# Nanobody interface with a DUF1330 domain-containing protein

The target is a DUF1330 domain-containing protein from Pseudomonadota.

Target sequence: MSKGYWIVRVSVTNPEGYPAYLQAAKPAFEKYGAHFVVRGGQYECMEGTARERNVVVEFADLATANACYQSPEYQAAKAVRQRHAEADFVIIEGA

Starting nanobody (VHH), numbered sequentially along the chain: QVQLVESGGRLVQTGGSLRLSCAASGDLSGVFLLGWFRQAPGKEREFVAAIWWASTTTYYADSVAGRFTISRDNAKNTVALQMNSLKPEDTAIYYCAAYVDDLSTTKRIYWGQGTQVTVSS

All structures here are computed, and every effect on binding is a prediction drawn from them rather than a measurement.

## Contacts from the three CDRs

Round 1 mutates the binder's Trp52 to Phe and Tyr59 to Ser, both in CDR2. Trp52 rests against the target's Val12, Glu52 and Arg53, while Tyr59 touches target Val12 and Pro15 and hydrogen-bonds to the Val12 backbone. Predicted binding deteriorates, so the starting design remains the reference, the best design so far. The mutant cannot be placed reliably on the target. Both side chains shrink, which probably costs packing, but their effects cannot be separated.

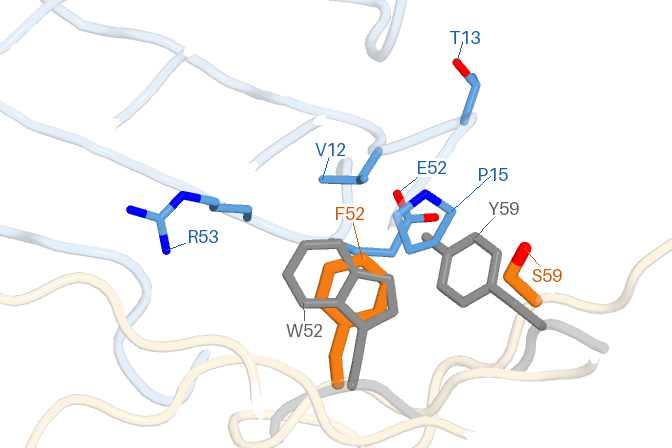
Trp52 to Phe and Tyr59 to Ser, with old side chains in gray, new ones in orange, and target Val12, Pro15, Glu52 and Arg53 in blue. The close-ups each come from a single predicted structure, whose polar contacts are dashed; the discussion ignores those that don't recur across predictions.

Round 2 changes Arg108 to Met in CDR3. The arginine lies on Leu22 of a target helix and hydrogen-bonds to its Gln23. With Met introduced, predicted affinity holds steady, and the reference is unchanged. Met108 contacts target Pro19, Leu22 and Lys26, and binder Leu33 reaches target Pro15. The added packing may offset the lost hydrogen bond.

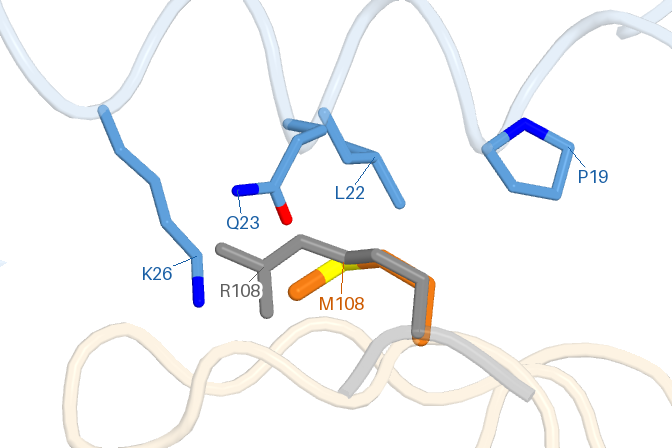
Arg108 to Met beside target Pro19, Leu22, Gln23 and Lys26.

Round 3 changes Phe32 to Leu in CDR1, where the ring sits against the target's helical Tyr18 and Leu22. Here the mutation lowers predicted binding and is dropped. No dependable binding arrangement emerges. Leucine is also hydrophobic, so the result suggests that the size or flat face of the ring matters.

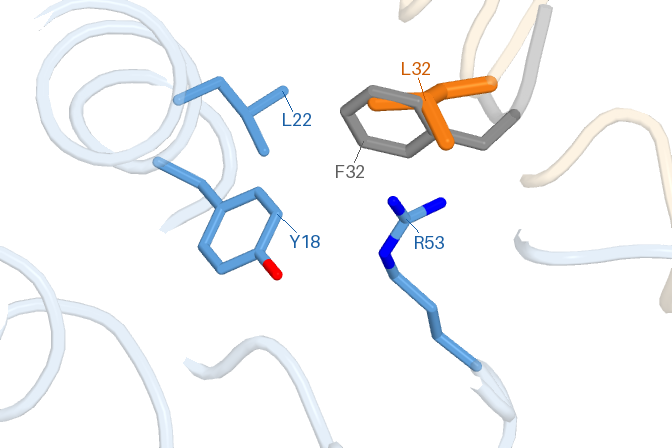
Phe32 to Leu near target Tyr18, Leu22 and Arg53.

## CDR2 beside the target's Gly41 loop and Glu52

Round 4 changes Ala54 to Tyr in CDR2. The alanine touches Tyr43 in a target loop. What this does is boost predicted binding, and the mutant becomes the reference. Tyr54 lies against target Gly41 and Gln42. Glycine leaves the backbone exposed, and a broad ring can plausibly cover surface there that a methyl group cannot reach.

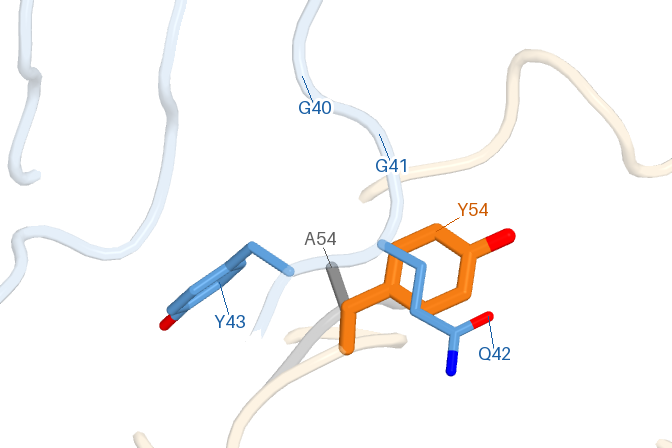
Ala54 to Tyr along target Gly40, Gly41, Gln42 and Tyr43.

Round 5 changes Tyr54 to Ser, replacing the ring that rests on target Gly41 and Gln42. The binder bearing Ser54 is predicted to engage the target less tightly than the reference, and Tyr stays. Serine only grazes target Gly41, Gln42, Tyr43 and Glu52. A hydroxyl without the ring seems insufficient.

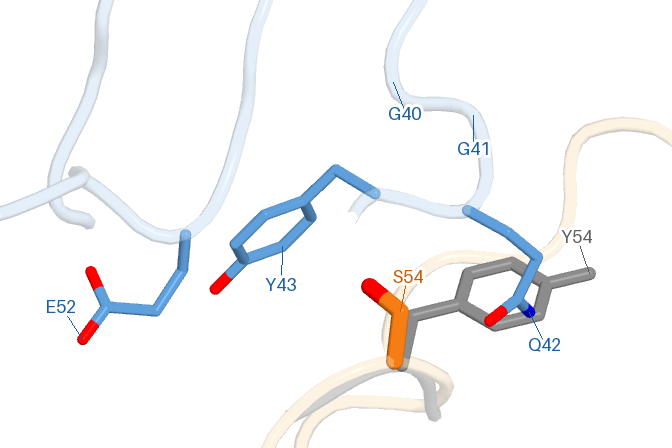
Tyr54 to Ser near target Gly41, Gln42, Tyr43 and Glu52.

Round 6 changes Thr57 to Glu in CDR2. The threonine touches and hydrogen-bonds to Glu52 on a target strand. Predicted affinity decreases, and Thr is kept. Glu57 still contacts target Glu52, but the hydrogen bond gives way to neighboring negative charges. Their repulsion is the likely cause, and a new contact between binder Ser55 and target Tyr43 does not make up for it.

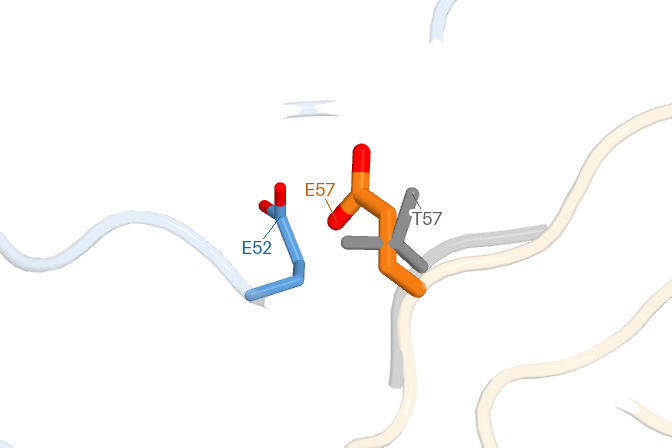
Thr57 to Glu next to target Glu52.

Round 7 pairs Tyr54 to Ser with Tyr99 to Pro. Tyr54 covers target Gly41 and Gln42, while Tyr99, in CDR3, lies on target Pro15 and Pro19 and hydrogen-bonds to the Pro15 backbone. Predicted binding deteriorates sharply, and neither mutation is kept. The complex is too uncertain to assign contacts. Ser54 alone has a milder effect, so Pro99 probably adds to the loss by removing a ring or constraining the loop.

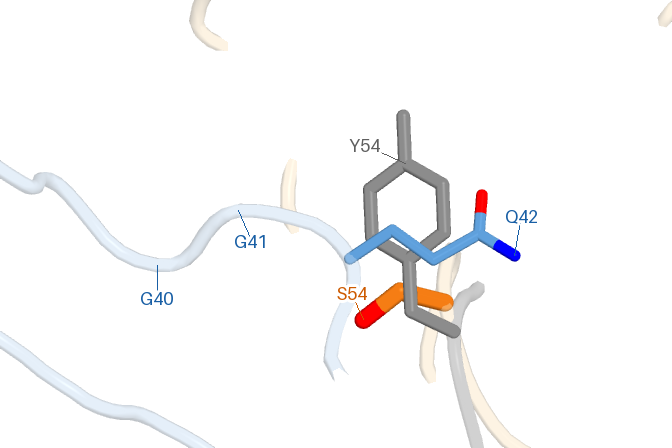
Tyr54 to Ser beside target Gly40, Gly41 and Gln42.

## The target helix and its flanking residues

Round 8 changes Arg108 to Tyr. In the current reference, the arginine contacts target Leu22 and sits near the similarly positive target Lys26. With Tyr introduced, predicted affinity rises, giving a new reference. Tyr108 lies on target Leu22 and Gln23, and binder framework residue Phe37 meets target Glu16. Methionine also removed the charge without a predicted gain, so the ring's fit against the helix probably matters beyond any relief of repulsion.

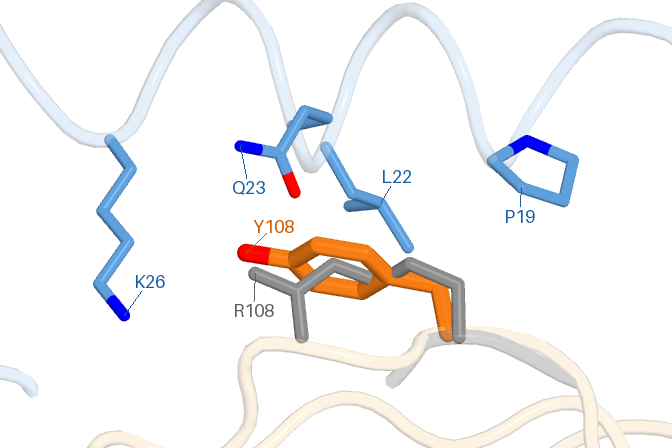
Arg108 to Tyr against target Pro19, Leu22, Gln23 and Lys26.

Round 9 changes Tyr59 to Val and Tyr99 to Arg. Tyr59 contacts target Val12 and Pro15, Tyr99 contacts target Pro15 and Pro19, and each hydrogen-bonds to the target backbone. Here the pair lowers predicted binding severely and is discarded. No reliable complex results. Removing both rings around target Pro15 probably strips away important packing, though neither mutation is tested alone.

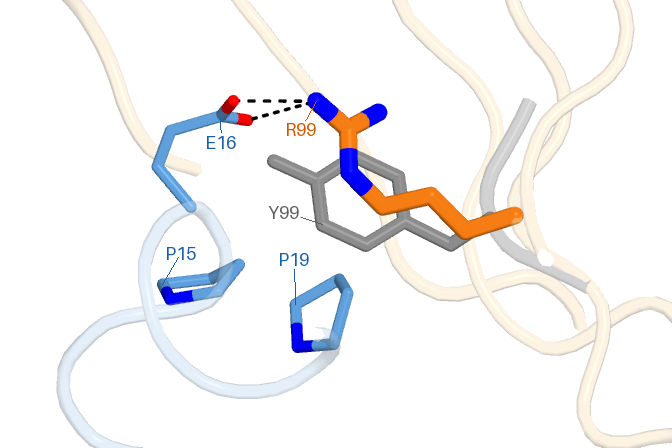
Tyr99 to Arg near target Pro15, Glu16 and Pro19.

Round 10 changes Phe32 to Ile and Tyr59 to Leu. Phe32 meets target Tyr18 and Leu22, and Tyr59 meets target Val12 and Pro15, bonding to the Val12 backbone. The effect is to reduce predicted binding greatly, so the reference stands. Ile32 touches target Tyr18 and Arg53 but loses Leu22. Leu59 keeps only target Pro15, while binder Trp52 picks up target Ser11. Branched aliphatic side chains appear to be poor substitutes for one or both rings.

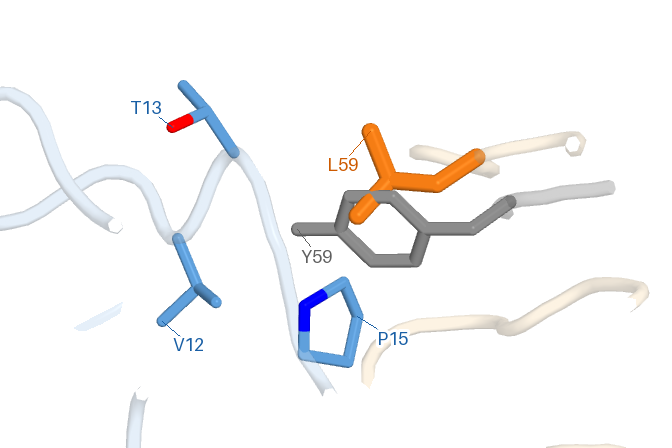
Tyr59 to Leu beside target Val12, Thr13 and Pro15.

Round 11 changes Asp101 to Asn and Tyr108 to Asp in CDR3. Asp101 touches target Leu22 and forms salt bridges with target Arg39 and Arg53, while Tyr108 covers target Leu22 and Gln23. This binder is predicted to engage the target far less tightly than the reference and is set aside.

Asn101 hydrogen-bonds to target Arg53 and, through the backbone, to Arg39, but cannot form salt bridges. Asp108 pairs with target Lys26 yet gives up the helix packing, and binder Phe37 loses target Glu16. The new salt bridge apparently cannot repay these combined losses.

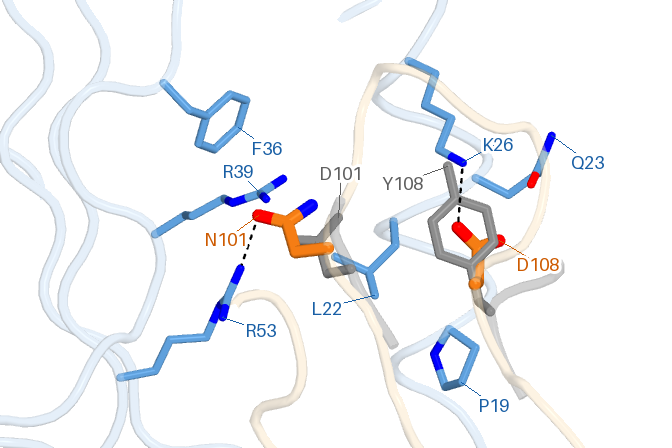
Asp101 to Asn and Tyr108 to Asp among target Leu22, Gln23, Lys26, Arg39 and Arg53.

## CDR2 and CDR3 across the target's loop and charged residues

Round 12 revisits Tyr54 to Ser, now with Tyr108 present. The Tyr54 ring still rests on target Gly41 and Gln42. Predicted affinity decreases against the reference, and Tyr54 is retained. Serine makes only glancing contact with the target loop, although binder Leu103 gains a backbone hydrogen bond to target Lys26. The ring seems useful in both backgrounds.

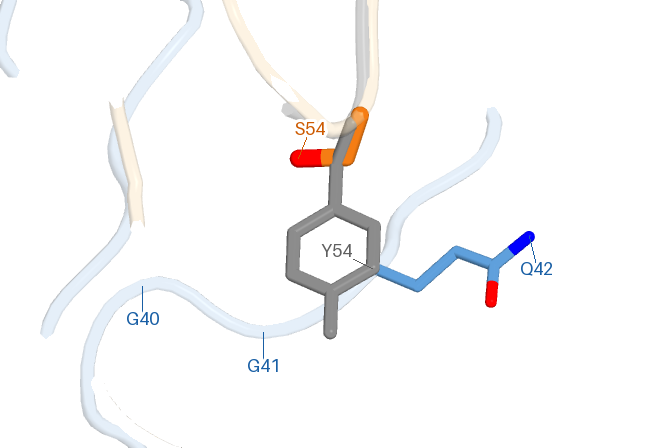
Tyr54 to Ser facing target Gly40, Gly41 and Gln42.

Round 13 changes Asp101 to Ala and Thr105 to Leu. Asp101 touches target Leu22 and bridges target Arg39 and Arg53, and the backbone of Thr105 hydrogen-bonds to target Lys26. Predicted binding deteriorates steeply, and both mutations are dropped.

Leu105 preserves the backbone bond, whereas Ala101 retains only target Leu22. Binder Asp102 now pairs with target Arg39 and binder Leu103 reaches target Phe29, while binder Phe37 loses target Glu16. Together with round 11, this points to a need for negative charge at position 101, although neither round isolates it.

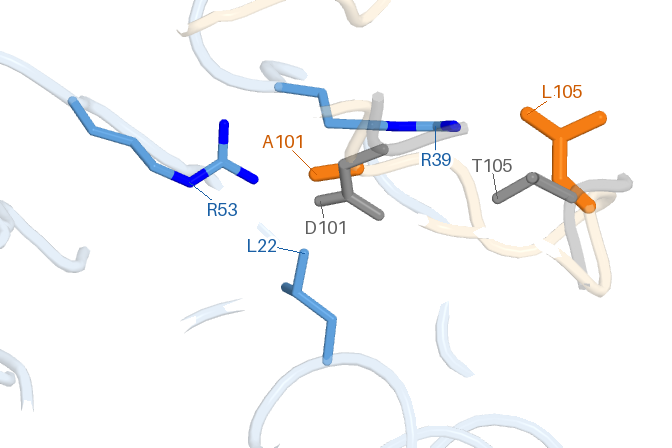
Asp101 to Ala and Thr105 to Leu, shown with target Leu22, Arg39 and Arg53.

Round 14 changes Tyr54 to Lys and Tyr99 to Val. Tyr54 lies on target Gly41 and Gln42, and Tyr99 spans target Pro15 and Pro19, bonding to the Pro15 backbone. With these mutations, predicted affinity falls a long way, leaving the reference in place. Lys54 keeps only target Gly41, and Val99 only target Pro19. Binder Leu33 and Leu103 gain contacts with target Pro15 and Lys26, respectively, but these seem not to replace the rings.

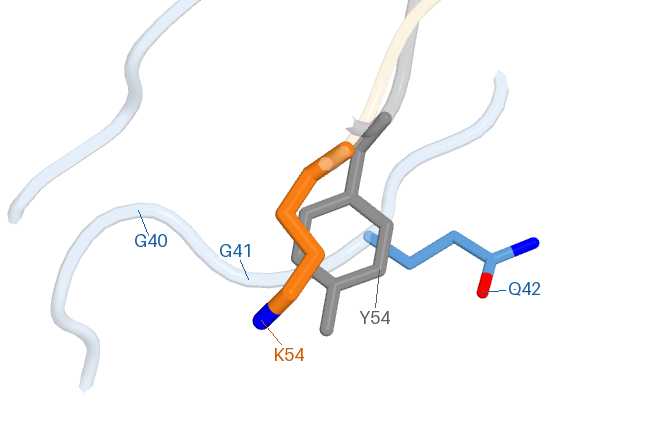
Tyr54 to Lys beside target Gly40, Gly41 and Gln42.

## Positions facing the helix and the CDR2 edge

Round 15 changes Phe32 to Tyr, at the CDR1 contact with target Tyr18 and Leu22. Here the mutation raises predicted binding and is carried into the reference. Tyr32 touches the same residues, with no new hydrogen bond evident. Keeping the ring fits the earlier rounds, but the contacts do not explain why the hydroxyl helps.

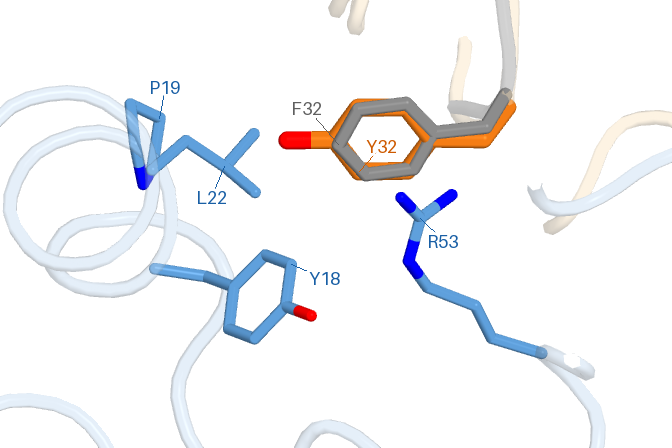
Phe32 to Tyr near target Tyr18, Pro19, Leu22 and Arg53.

Round 16 changes Thr57 to Asn and Tyr99 to Ala. Thr57 hydrogen-bonds to target Glu52, and Tyr99 covers target Pro15 and Pro19 with its bond to the Pro15 backbone. What the pair does is cut predicted binding heavily, and it is not kept. Asn57 maintains the contact and bond with target Glu52. Ala99 scarcely reaches target Pro19, and binder Phe47 loses target Glu16. The missing ring is the likelier cause.

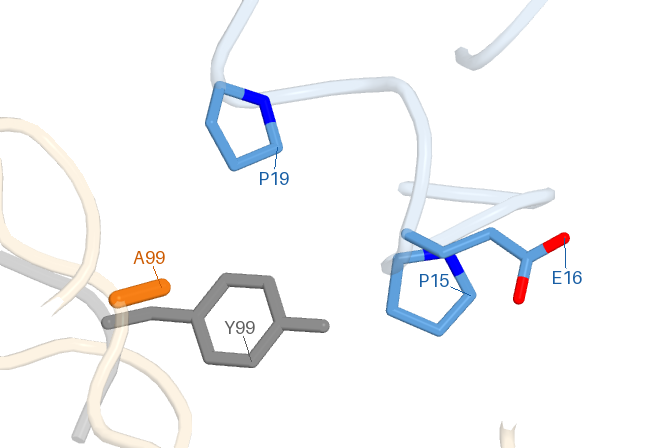
Tyr99 to Ala opposite target Pro15, Glu16 and Pro19.

Round 17 changes Tyr32 to Trp and Thr106 to Ile. Tyr32 contacts target Tyr18 and Leu22, while Thr106, in CDR3, only brushes target Lys26. This binder is predicted to engage the target about as tightly as the reference, which stays.

Trp32 keeps target Tyr18 and trades Leu22 for Val12, and Ile106 remains marginal. Binder Leu33 and Tyr108 gain target Pro15 and Pro19, respectively. Meanwhile, binder Phe47 loses target Pro15, Tyr59 loses its packing on target Val12, and Tyr99 loses its hydrogen bond. The gains and losses may roughly cancel.

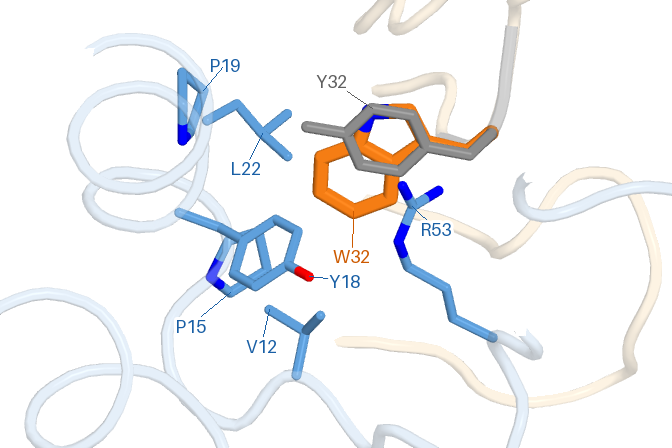
Tyr32 to Trp among target Val12, Pro15, Tyr18 and Leu22.

Round 18 changes Trp53 to Val and Tyr99 to Phe. Trp53, in CDR2, has no consistent target contact, whereas Tyr99 lies on target Pro15 and Pro19 and bonds to the Pro15 backbone. Predicted affinity increases, and both mutations join the reference.

Val53 also lacks consistent contact. Phe99 keeps both prolines without the hydrogen bond, and binder Leu33 gains target Pro15. Aromatic rings stack well on proline, so the ring appears to matter more than its hydroxyl. The gain cannot be assigned to either mutation alone.

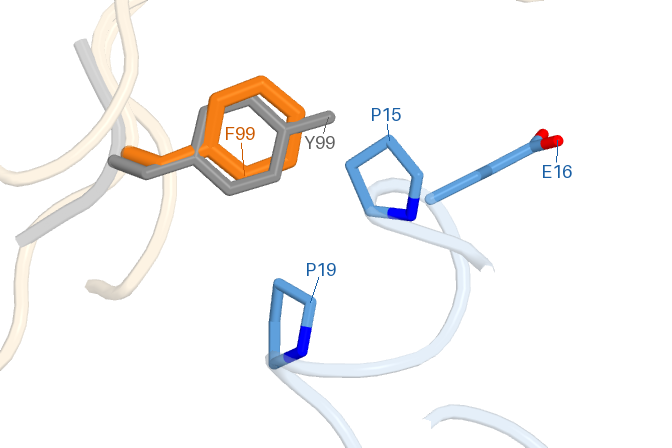
Tyr99 to Phe against target Pro15, Glu16 and Pro19.

Round 19 changes Ser55 to Ala and Thr106 to Asp. Ser55, in CDR2, lightly touches target Tyr43 and Glu52, and Thr106 skims target Lys26. Predicted binding improves, and both are kept. Ala55 settles against target Glu52, and Asp106 forms a salt bridge with target Lys26. Binder Tyr108 gains target Pro19, while binder Asp101 loses packing on target Arg53 but keeps the salt bridge. Unlike Asp108, Asp106 reaches the lysine without sacrificing a ring, which may help, though Ala55 could also contribute.

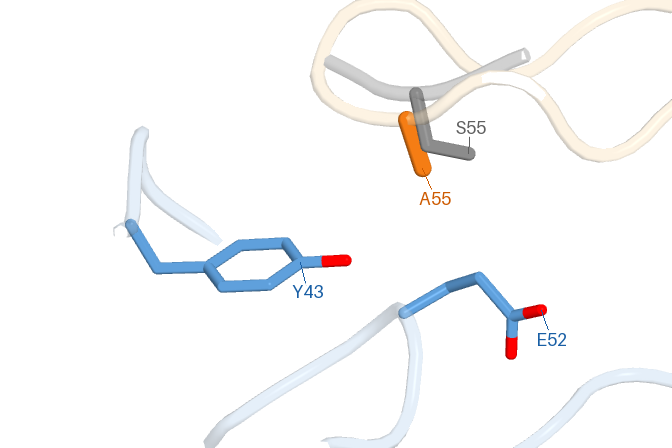
Ser55 to Ala beside target Tyr43 and Glu52.

## The complete interface

The best design overall comes from round 19 and carries Tyr32, Val53, Tyr54, Ala55, Phe99, Asp106 and Tyr108. It is predicted to bind far better than the starting nanobody, with a confidently modeled interface.

Final sequence: QVQLVESGGRLVQTGGSLRLSCAASGDLSGVYLLGWFRQAPGKEREFVAAIWVYATTTYYADSVAGRFTISRDNAKNTVALQMNSLKPEDTAIYYCAAFVDDLSTDKYIYWGQGTQVTVSS

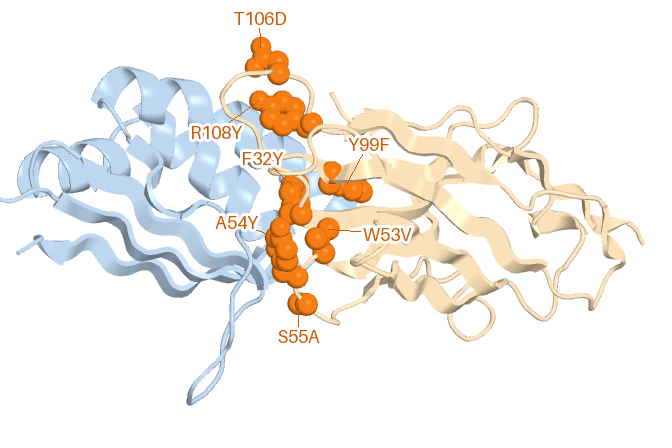
The final complex, with the target pale blue, the binder pale orange, and side chains that differ from the start as orange spheres.

## What the predictions favor

The predictions favor aromatic side chains along the target helix. Binder position 32 does best with Tyr against target Tyr18 and Leu22, position 99 suits Phe or Tyr over target Pro15 and Pro19, and position 108 prefers Tyr along target Pro19, Leu22 and Gln23. In CDR2, Tyr54 covers the target loop from Gly41 to Tyr43. Binder Trp52 and Tyr59, around target Val12, are also worth retaining, although they are changed only alongside other mutations.

Polar positions should complement the target's charges. The favored arrangement has binder Asp101 between target Arg39 and Arg53, Asp106 beside target Lys26, and a neutral hydrogen-bond donor such as Thr57 at target Glu52, with Ala55 nearby.

The changes to avoid are replacing the contacting rings with small or aliphatic side chains, putting negative charge at position 57, and, on evidence from paired mutations, neutralizing position 101. Added salt bridges look most promising where they leave the aromatic packing intact.